Side-chain substitutions in an antibody Fv directed at a bacterial N-acetylmuramoyl-L-alanine amidase

The site on this amidase poses a mixed chemical problem. Its helices and loops place greasy and aromatic side chains among lysines and glutamates, so an antibody must cover nonpolar surface while accommodating charges of both signs. All structures and binding outcomes here are computational predictions, and none has been measured experimentally.

Target sequence: MRTIKYIVLHCTATSQTTTIESIKRFWREKLGWKNVGYHYIIKADGEIVQLADLNTISNGVKGHNRYSVHIAYIGGVEKGKAVDNRTVHQKASQVKLLRELQAKYPTAEILGHRDLSPDLNGDGIISPHEWTKECPSFDVKQWLKEINF

Starting design: VH: DVQLQESGPSLVKPSQTLSLTCSVTGDSDSGIYLSWIRKFPGNRLEYMGYVSYFGEDYYNPSLKSRISITRDTSKNQYYLDLNSVTTEDTATYYCANLLYYYWGQGTLVTVSA VL: DIVLTQSPATLSVTPGNSVSLSCRASQSVGNDLHWYQQKSHESPRLLIKYASRRASGIPSRFRGRGRGTRFRLSINSVETEDFGMYFCQQDDSLPYTFGGGTKLEIK

In silico complex, binder last:
């Protein structure tokens, strides 16, 4: 059983209408991946789809995958621009899934993809100017604080 | 990291079609949205449009009848076609991913008889 | 289209002094305003995203401020490597648009 350090929130960096099958095709055909990118994908209607067993490594964040669980919502981009376009249903499903995973991995830190960017000034804090990507197109730690997670 | 590289002719005659290729290498997220931007003599920049890996597109209305932006997902390449060019289309053409702010090196295309 | 008007068109400055560049939008873009630097024969380099967030690797002497229609880029203690063109760009509404640029040159 893998030791899990992070529960990482992603977006798919797509519009809300993009299908899981086209995303899987992208991984398989474009990237040549044998593994999926995320353990879970959350559709615009809130449906949670598990793509891989939690003991399987998925390819969510290069350099961190061995000890991470990856959750993505379909969305995070509109018209080529990063935006928090999570539906009410996706937000509810994120909370539900995070509660379940936190119970299973009580010491794991919950954070966003961009929170794993390099710490360029060495202060132990990943500030916005250090983000290499905008994914998941919202501030995970701030959101969890706002909803009293 | 991601690299974007424009390629194509440096000289095109008026009334012809300008055709450019953007090749994308590196990180898997980088090719999802690809934009074309051009810089005219005098440093004015114009957003031309985008295409996504999944087929979503947008063209600037100022170019709408002349422009096509397409992709070949098997080659990780994106294409710009601009029809019926005039000398006013002389510019440096960039491909860019404006989601992550990566730009290619740019390629100068001169339209001249 | 949203028009971005940059001023001044040219700034002449002695290294070590500070400057401020202006960008005005013809309508509100919220904080969807980004700043780029472009040196001769180079591609644009992102400096500031979302009005005030420095991009990765950008020195702290670069600071962005503003919201809505009025935006400023400040460079404290200009260094010789800072000379070049500066553009603002909005991505609030398609088509995305760019300012006409400010040339920062040595005095």

Numbering is sequential along each chain rather than by an antibody scheme. Binder residues are marked VH or VL, and unmarked residues belong to the target. Each mutant is made from, and compared with, the working design, the best so far.

If VH Y53R and VL Y50F are made, binding is likely to be much poorer. VH Tyr53 lies against Phe26 and Lys30, whereas VL Tyr50 only grazes Ala82 and Glu134. Arginine would put positive charge beside a lysine, but the mutant cannot be placed reliably, so this is an inference.

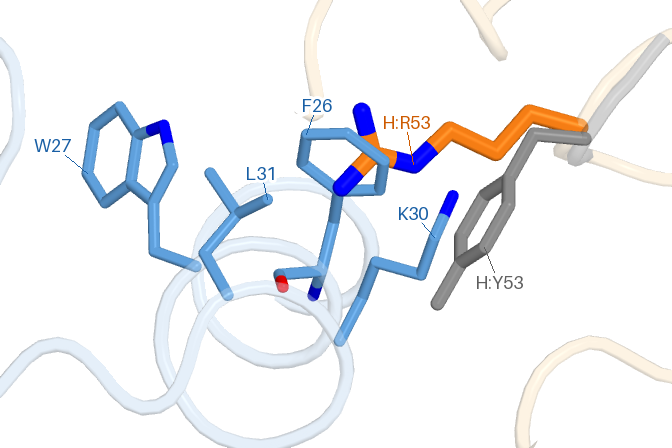
VH Y53R overlaid on the earlier pose near Phe26 and Lys30, with the old side chain gray, the new one orange and target residues blue. Dashes in these pictures mark polar contacts in a single prediction; the description keeps to bonds found in a majority of the models.

Once VL R54K and D91G are introduced, binding is expected to decrease sharply. VL Arg54 contacts His129, and VL Asp91 holds Lys81 through a salt bridge and a backbone hydrogen bond. The new pose is uncertain, but losing the carboxylate seems more disruptive than exchanging one cation for another.

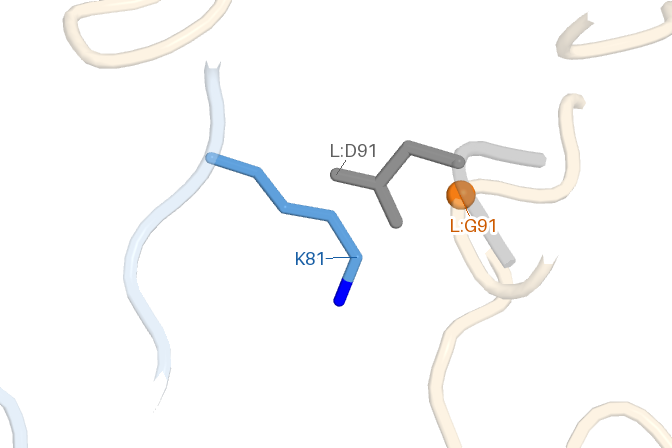
VL D91G beside Lys81.

For VH S28L and I32Q with VL Y96W, the model expects binding to hold. VH residue 28 moves from Leu31 to Lys30, and VH Gln32 only brushes the area around Ala13, where isoleucine packed. VL Trp96 replaces a hydrogen bond to the Lys79 backbone with packing. Gains and losses may cancel, and nothing is carried forward.

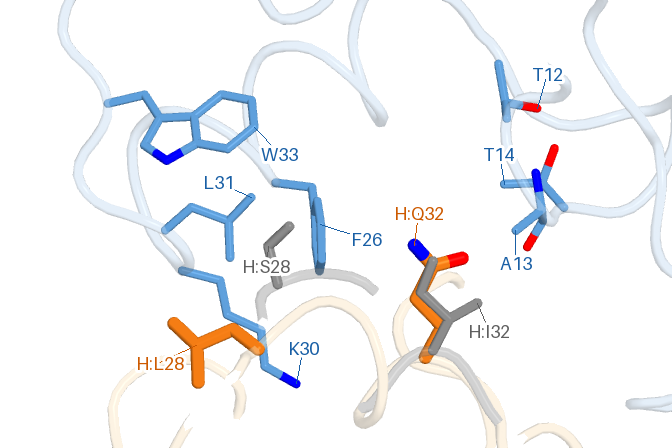
VH I32Q and S28L near Ala13, Phe26, Lys30 and Leu31.

Relative to the working design, VH I32L, Y53R and L99I give a far poorer predicted binder, with no dependable pose. Y53R again removes the ring from Phe26 and Lys30. The other substitutions alter side-chain branching against Ala13 and against Val77, Lys81 and Ala82, so poor fit may also contribute.

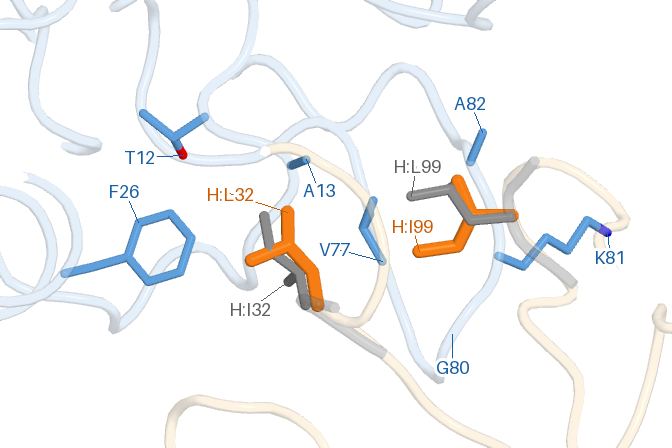
VH L99I and I32L near Ala13, Val77, Lys81 and Ala82.

Per the model, VH Y53L and Y102P with VL R54K probably impair recognition severely, leaving the pose unresolved. Leucine is uncharged, so repulsion cannot explain every loss involving VH Tyr53; the ring itself may matter. However, proline could distort CDR-H3 although VH Tyr102 has no steady contact, and the His129 partner changes too.

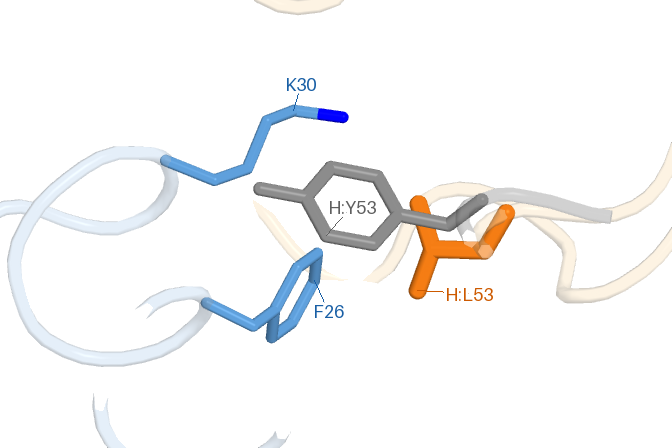
VH Y53L beside Phe26 and Lys30.

If VH Y58D is made with VL S93D and L94F, predicted binding is much better. VH Asp58 forms a salt bridge with Lys79, where tyrosine had no lasting contact. VL Phe94 lies along that lysine, as leucine did, while VL residue 93 stays unengaged. The Fv shifts, bringing VH Leu99 and Tyr100 onto Trp131 and breaking the salt bridge from VH Asp29 to Lys133. The new charge pair is a plausible cause, though not isolated. This mutant becomes the working design.

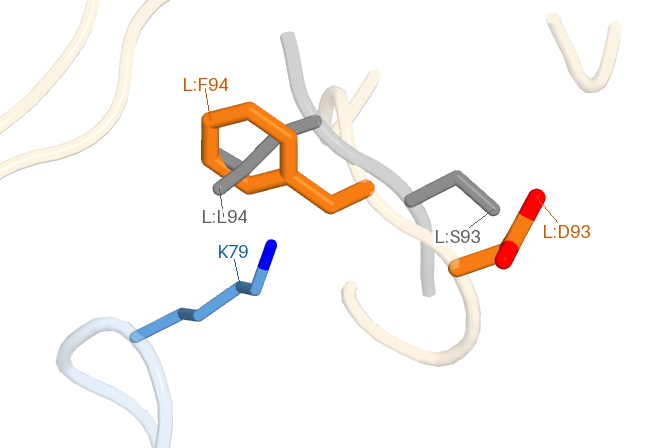
VL L94F and S93D shown with Lys79.

With VH S28D and VL R54L and F94H, binding is expected to stay level. VH Asp28 makes firmer contact with Leu31, and the previously unengaged VL position 54 now skims Lys133. VL His94 still meets Lys79, suggesting that another ring can serve there. The working design is unchanged.

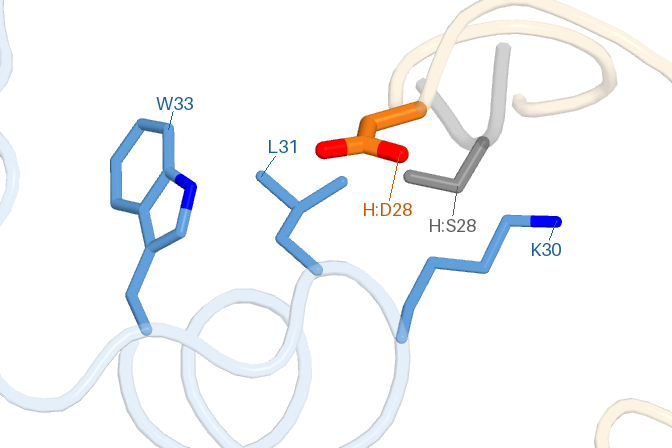
VH S28D near Lys30, Leu31 and Trp33.

For VH L99M with VL K49H and D91Y, the model expects binding to fall steeply. VH Met99 only loosely touches the Val77 to Ala82 loop that leucine fitted, and loses Trp131. VL His49 gives up the salt bridge to Glu134, and VL Tyr91 the one to Lys81. Both packing and charge pairing suffer.

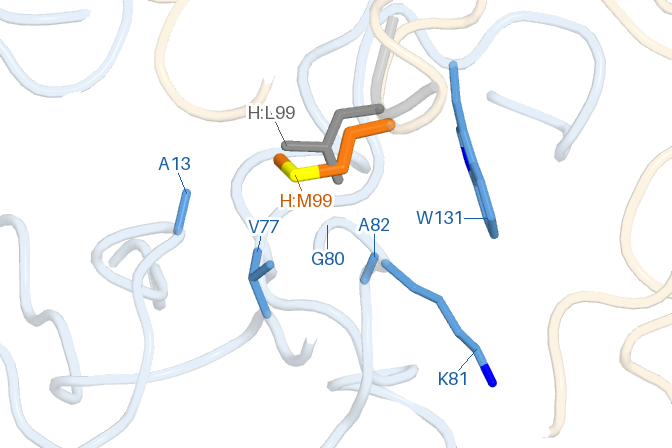
VH L99M near Val77, Gly80, Lys81, Ala82 and Trp131.

VH Y100F and VL D91E together yield a much poorer predicted binder. VH Phe100 loses tyrosine's contact with Trp131. VL Glu91 still touches Lys81 but forms no salt bridge, perhaps because the extra methylene misplaces the carboxylate.

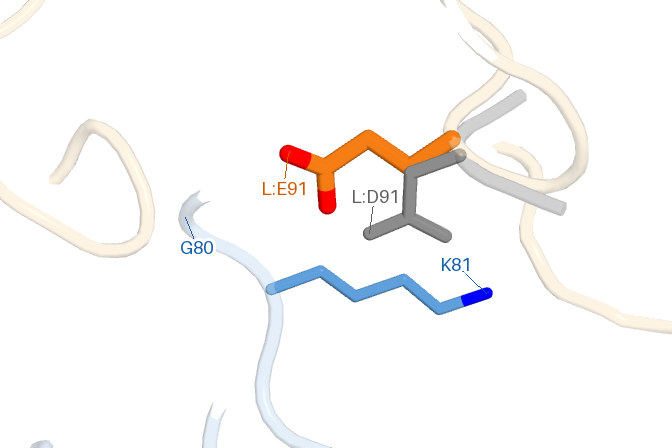
VL D91E beside Gly80 and Lys81.

According to the model, VH S28L and VL Y96W probably enhance recognition. VL Trp96 trades the hydrogen bond to the Lys79 backbone for packing against Lys79 and Lys81, whose long aliphatic stems suit a broad ring. VH Leu28 remains peripheral, and VH Ser30 gains a hydrogen bond to Trp131. The pair gave no gain earlier, so either the accompanying VH I32Q or the different background may have masked it. Both substitutions enter the working design.

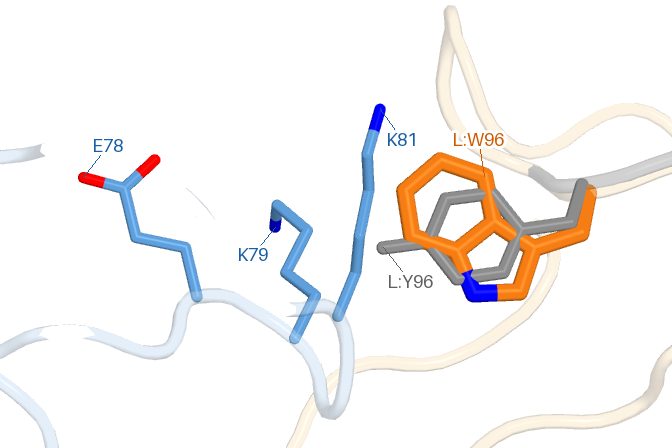
VL Y96W near Glu78, Lys79 and Lys81.

If VH Y50A and Y100R are made, binding is likely to be far weaker. The tyrosines rest against Lys79 and Trp131, respectively, and neither replacement keeps a steady contact. New hydrogen bonds to Thr17 and Lys30 elsewhere apparently do not compensate for the missing rings.

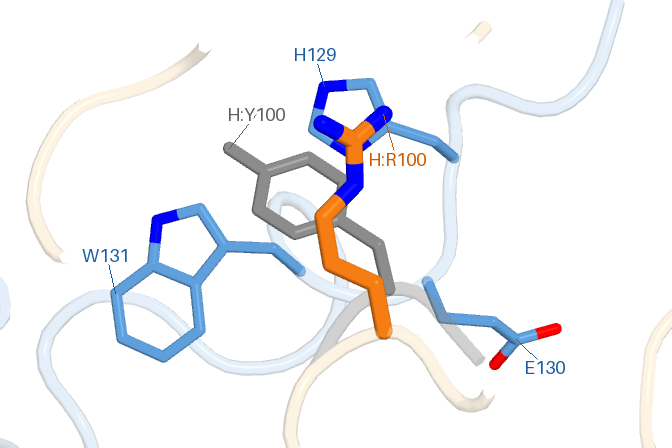
VH Y100R near His129, Glu130 and Trp131.

Once VH L98I and VL K49R are introduced, binding is expected to drop greatly. VH residue 98 merely brushes Gly80 either way. VL Lys49 by now bridges Glu130 and Glu134 and hydrogen-bonds to the Glu130 backbone, whereas arginine keeps only Glu134 as the Fv repositions. The bulkier guanidinium may fit poorly between these acids.

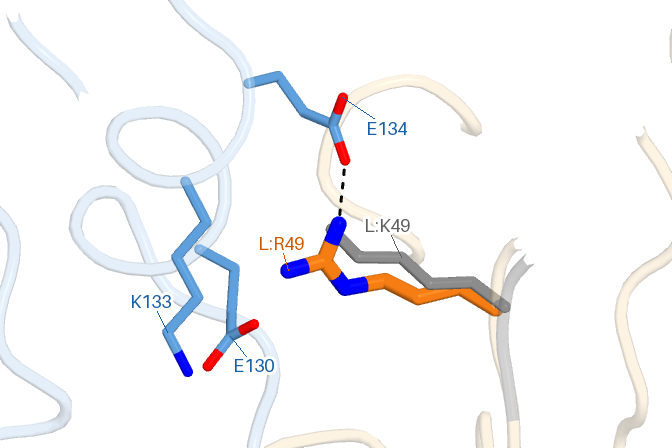
VL K49R near Glu130, Lys133 and Glu134.

For VH L98F and Y100F with VL R53L, the model expects a large fall in binding. VH Phe98 gains Val77, Gly80 and Trp131, but the Fv moves and VH Leu99 loses Val77 and Lys81, suggesting crowding. VH Phe100 again disengages from Trp131, and VL Leu53 cannot replace arginine's salt bridge to Glu134.

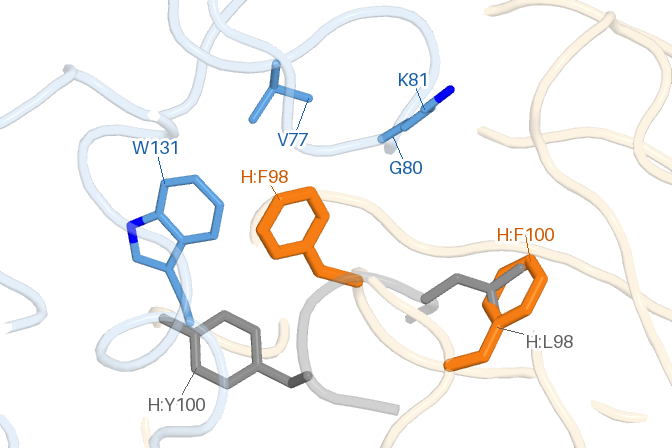
VH L98F and Y100F near Val77, Gly80, Lys81 and Trp131.

Relative to the working design, VH F54G and VL F94L make a far poorer predicted binder, whose placement is uncertain. VH Phe54 fills a pocket lined by Thr14, Thr18, Ser22, Ile23 and Phe26, which glycine would leave empty. This is the likelier cause, since VL Leu94 contacted Lys79 in the starting design.

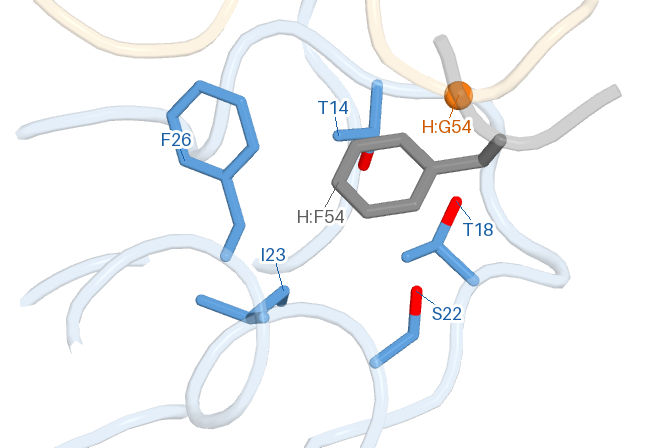
VH F54G among Thr14, Thr18, Ser22, Ile23 and Phe26.

Per the model, VH F54S and Y102Q with VL A55Y probably impair recognition greatly. VH Ser54, small and polar, loses the pocket contacts. The other positions make at most glancing contacts before and after, which again points toward the vacated pocket.

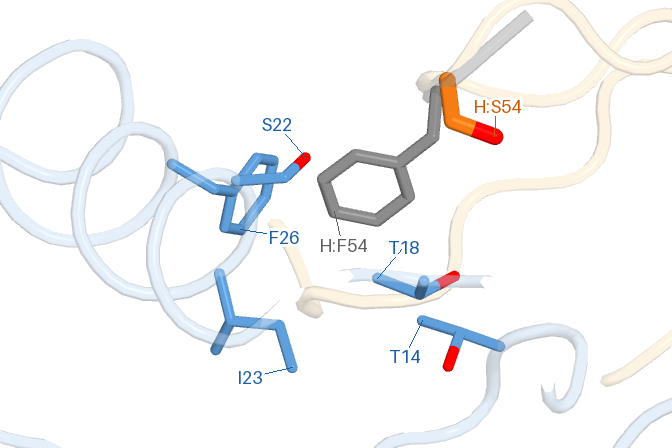
VH F54S among Thr14, Thr18, Ser22, Ile23 and Phe26.

If VH Y50E and L99R are made with VL D92N, binding is likely to be much poorer, and no reliable complex emerges. Glutamate might pair with Lys79 but removes the ring lying against it. Arginine would put charge into leucine's largely nonpolar seat beside Lys81, while VL D92N removes an acid at that lysine's fringe.

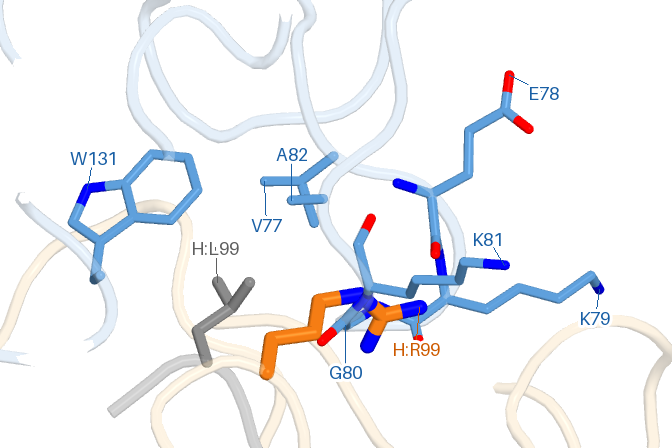
VH L99R overlaid on the earlier pose near Val77, Lys81, Ala82 and Trp131.

With VH S30L and F54Y, binding is expected to decrease. VH Tyr54 keeps phenylalanine's pocket contacts, but VH Leu30 cannot keep serine's hydrogen bond to Trp131, and the Fv shifts. Either the lost bond or the added hydroxyl could be responsible.

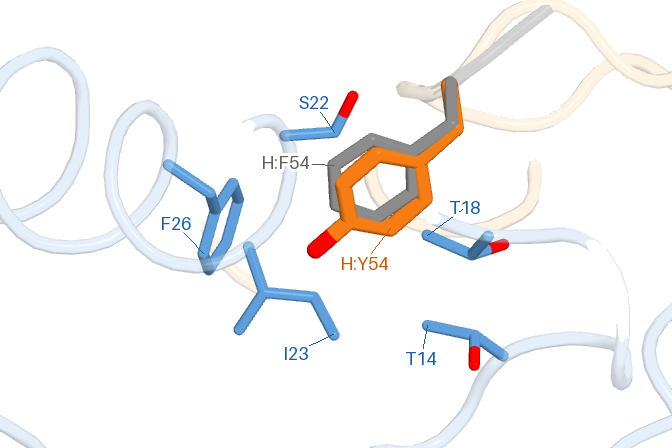
VH F54Y among Thr14, Thr18, Ser22, Ile23 and Phe26.

The best design overall carries VH S28L and Y58D with VL S93D, L94F and Y96W. It has a confidently modelled interface and is predicted to bind far better than the starting design.

Final design: VH: DVQLQESGPSLVKPSQTLSLTCSVTGDLDSGIYLSWIRKFPGNRLEYMGYVSYFGEDDYNPSLKSRISITRDTSKNQYYLDLNSVTTEDTATYYCANLLYYYWGQGTLVTVSA VL: DIVLTQSPATLSVTPGNSVSLSCRASQSVGNDLHWYQQKSHESPRLLIKYASRRASGIPSRFRGRGRGTRFRLSINSVETEDFGMYFCQQDDDFPWTFGGGTKLEIK

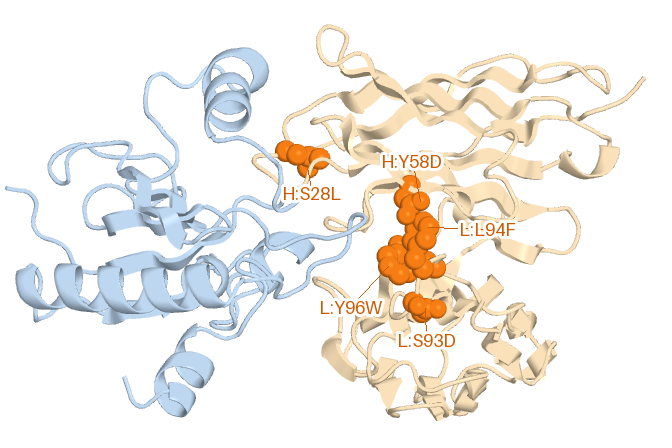
The final complex, with the target pale blue, the binder pale orange and side chains that differ from the start as orange spheres.

For this target, the predictions favor surrounding its loop lysines with acids and rings: VH Asp58 for Lys79, VL Asp32 and Asp91 for Lys81, and aromatics at VH 33 and 50 and VL 94 and 96. They also favor VH Phe54 in the pocket by Ile23, VH Tyr53 against Phe26 and Lys30, and VH Leu99 between Val77 and Trp131, with VH Tyr100 and Ser30 also engaging that tryptophan. Opposite the target's glutamates, they favor VL Lys49 and Arg53.

Most substitutions come in groups, so individual roles remain inferences. Within that limit, the predictions argue against emptying the VH 54 pocket, putting arginine in place of hydrophobic contacts, or removing salt bridges to Lys81 and Glu134. Even conservative exchanges at VL 49, VL 91 and VH 100 lose contacts, suggesting that the target requires the matching shape and reach as well as the matching chemistry.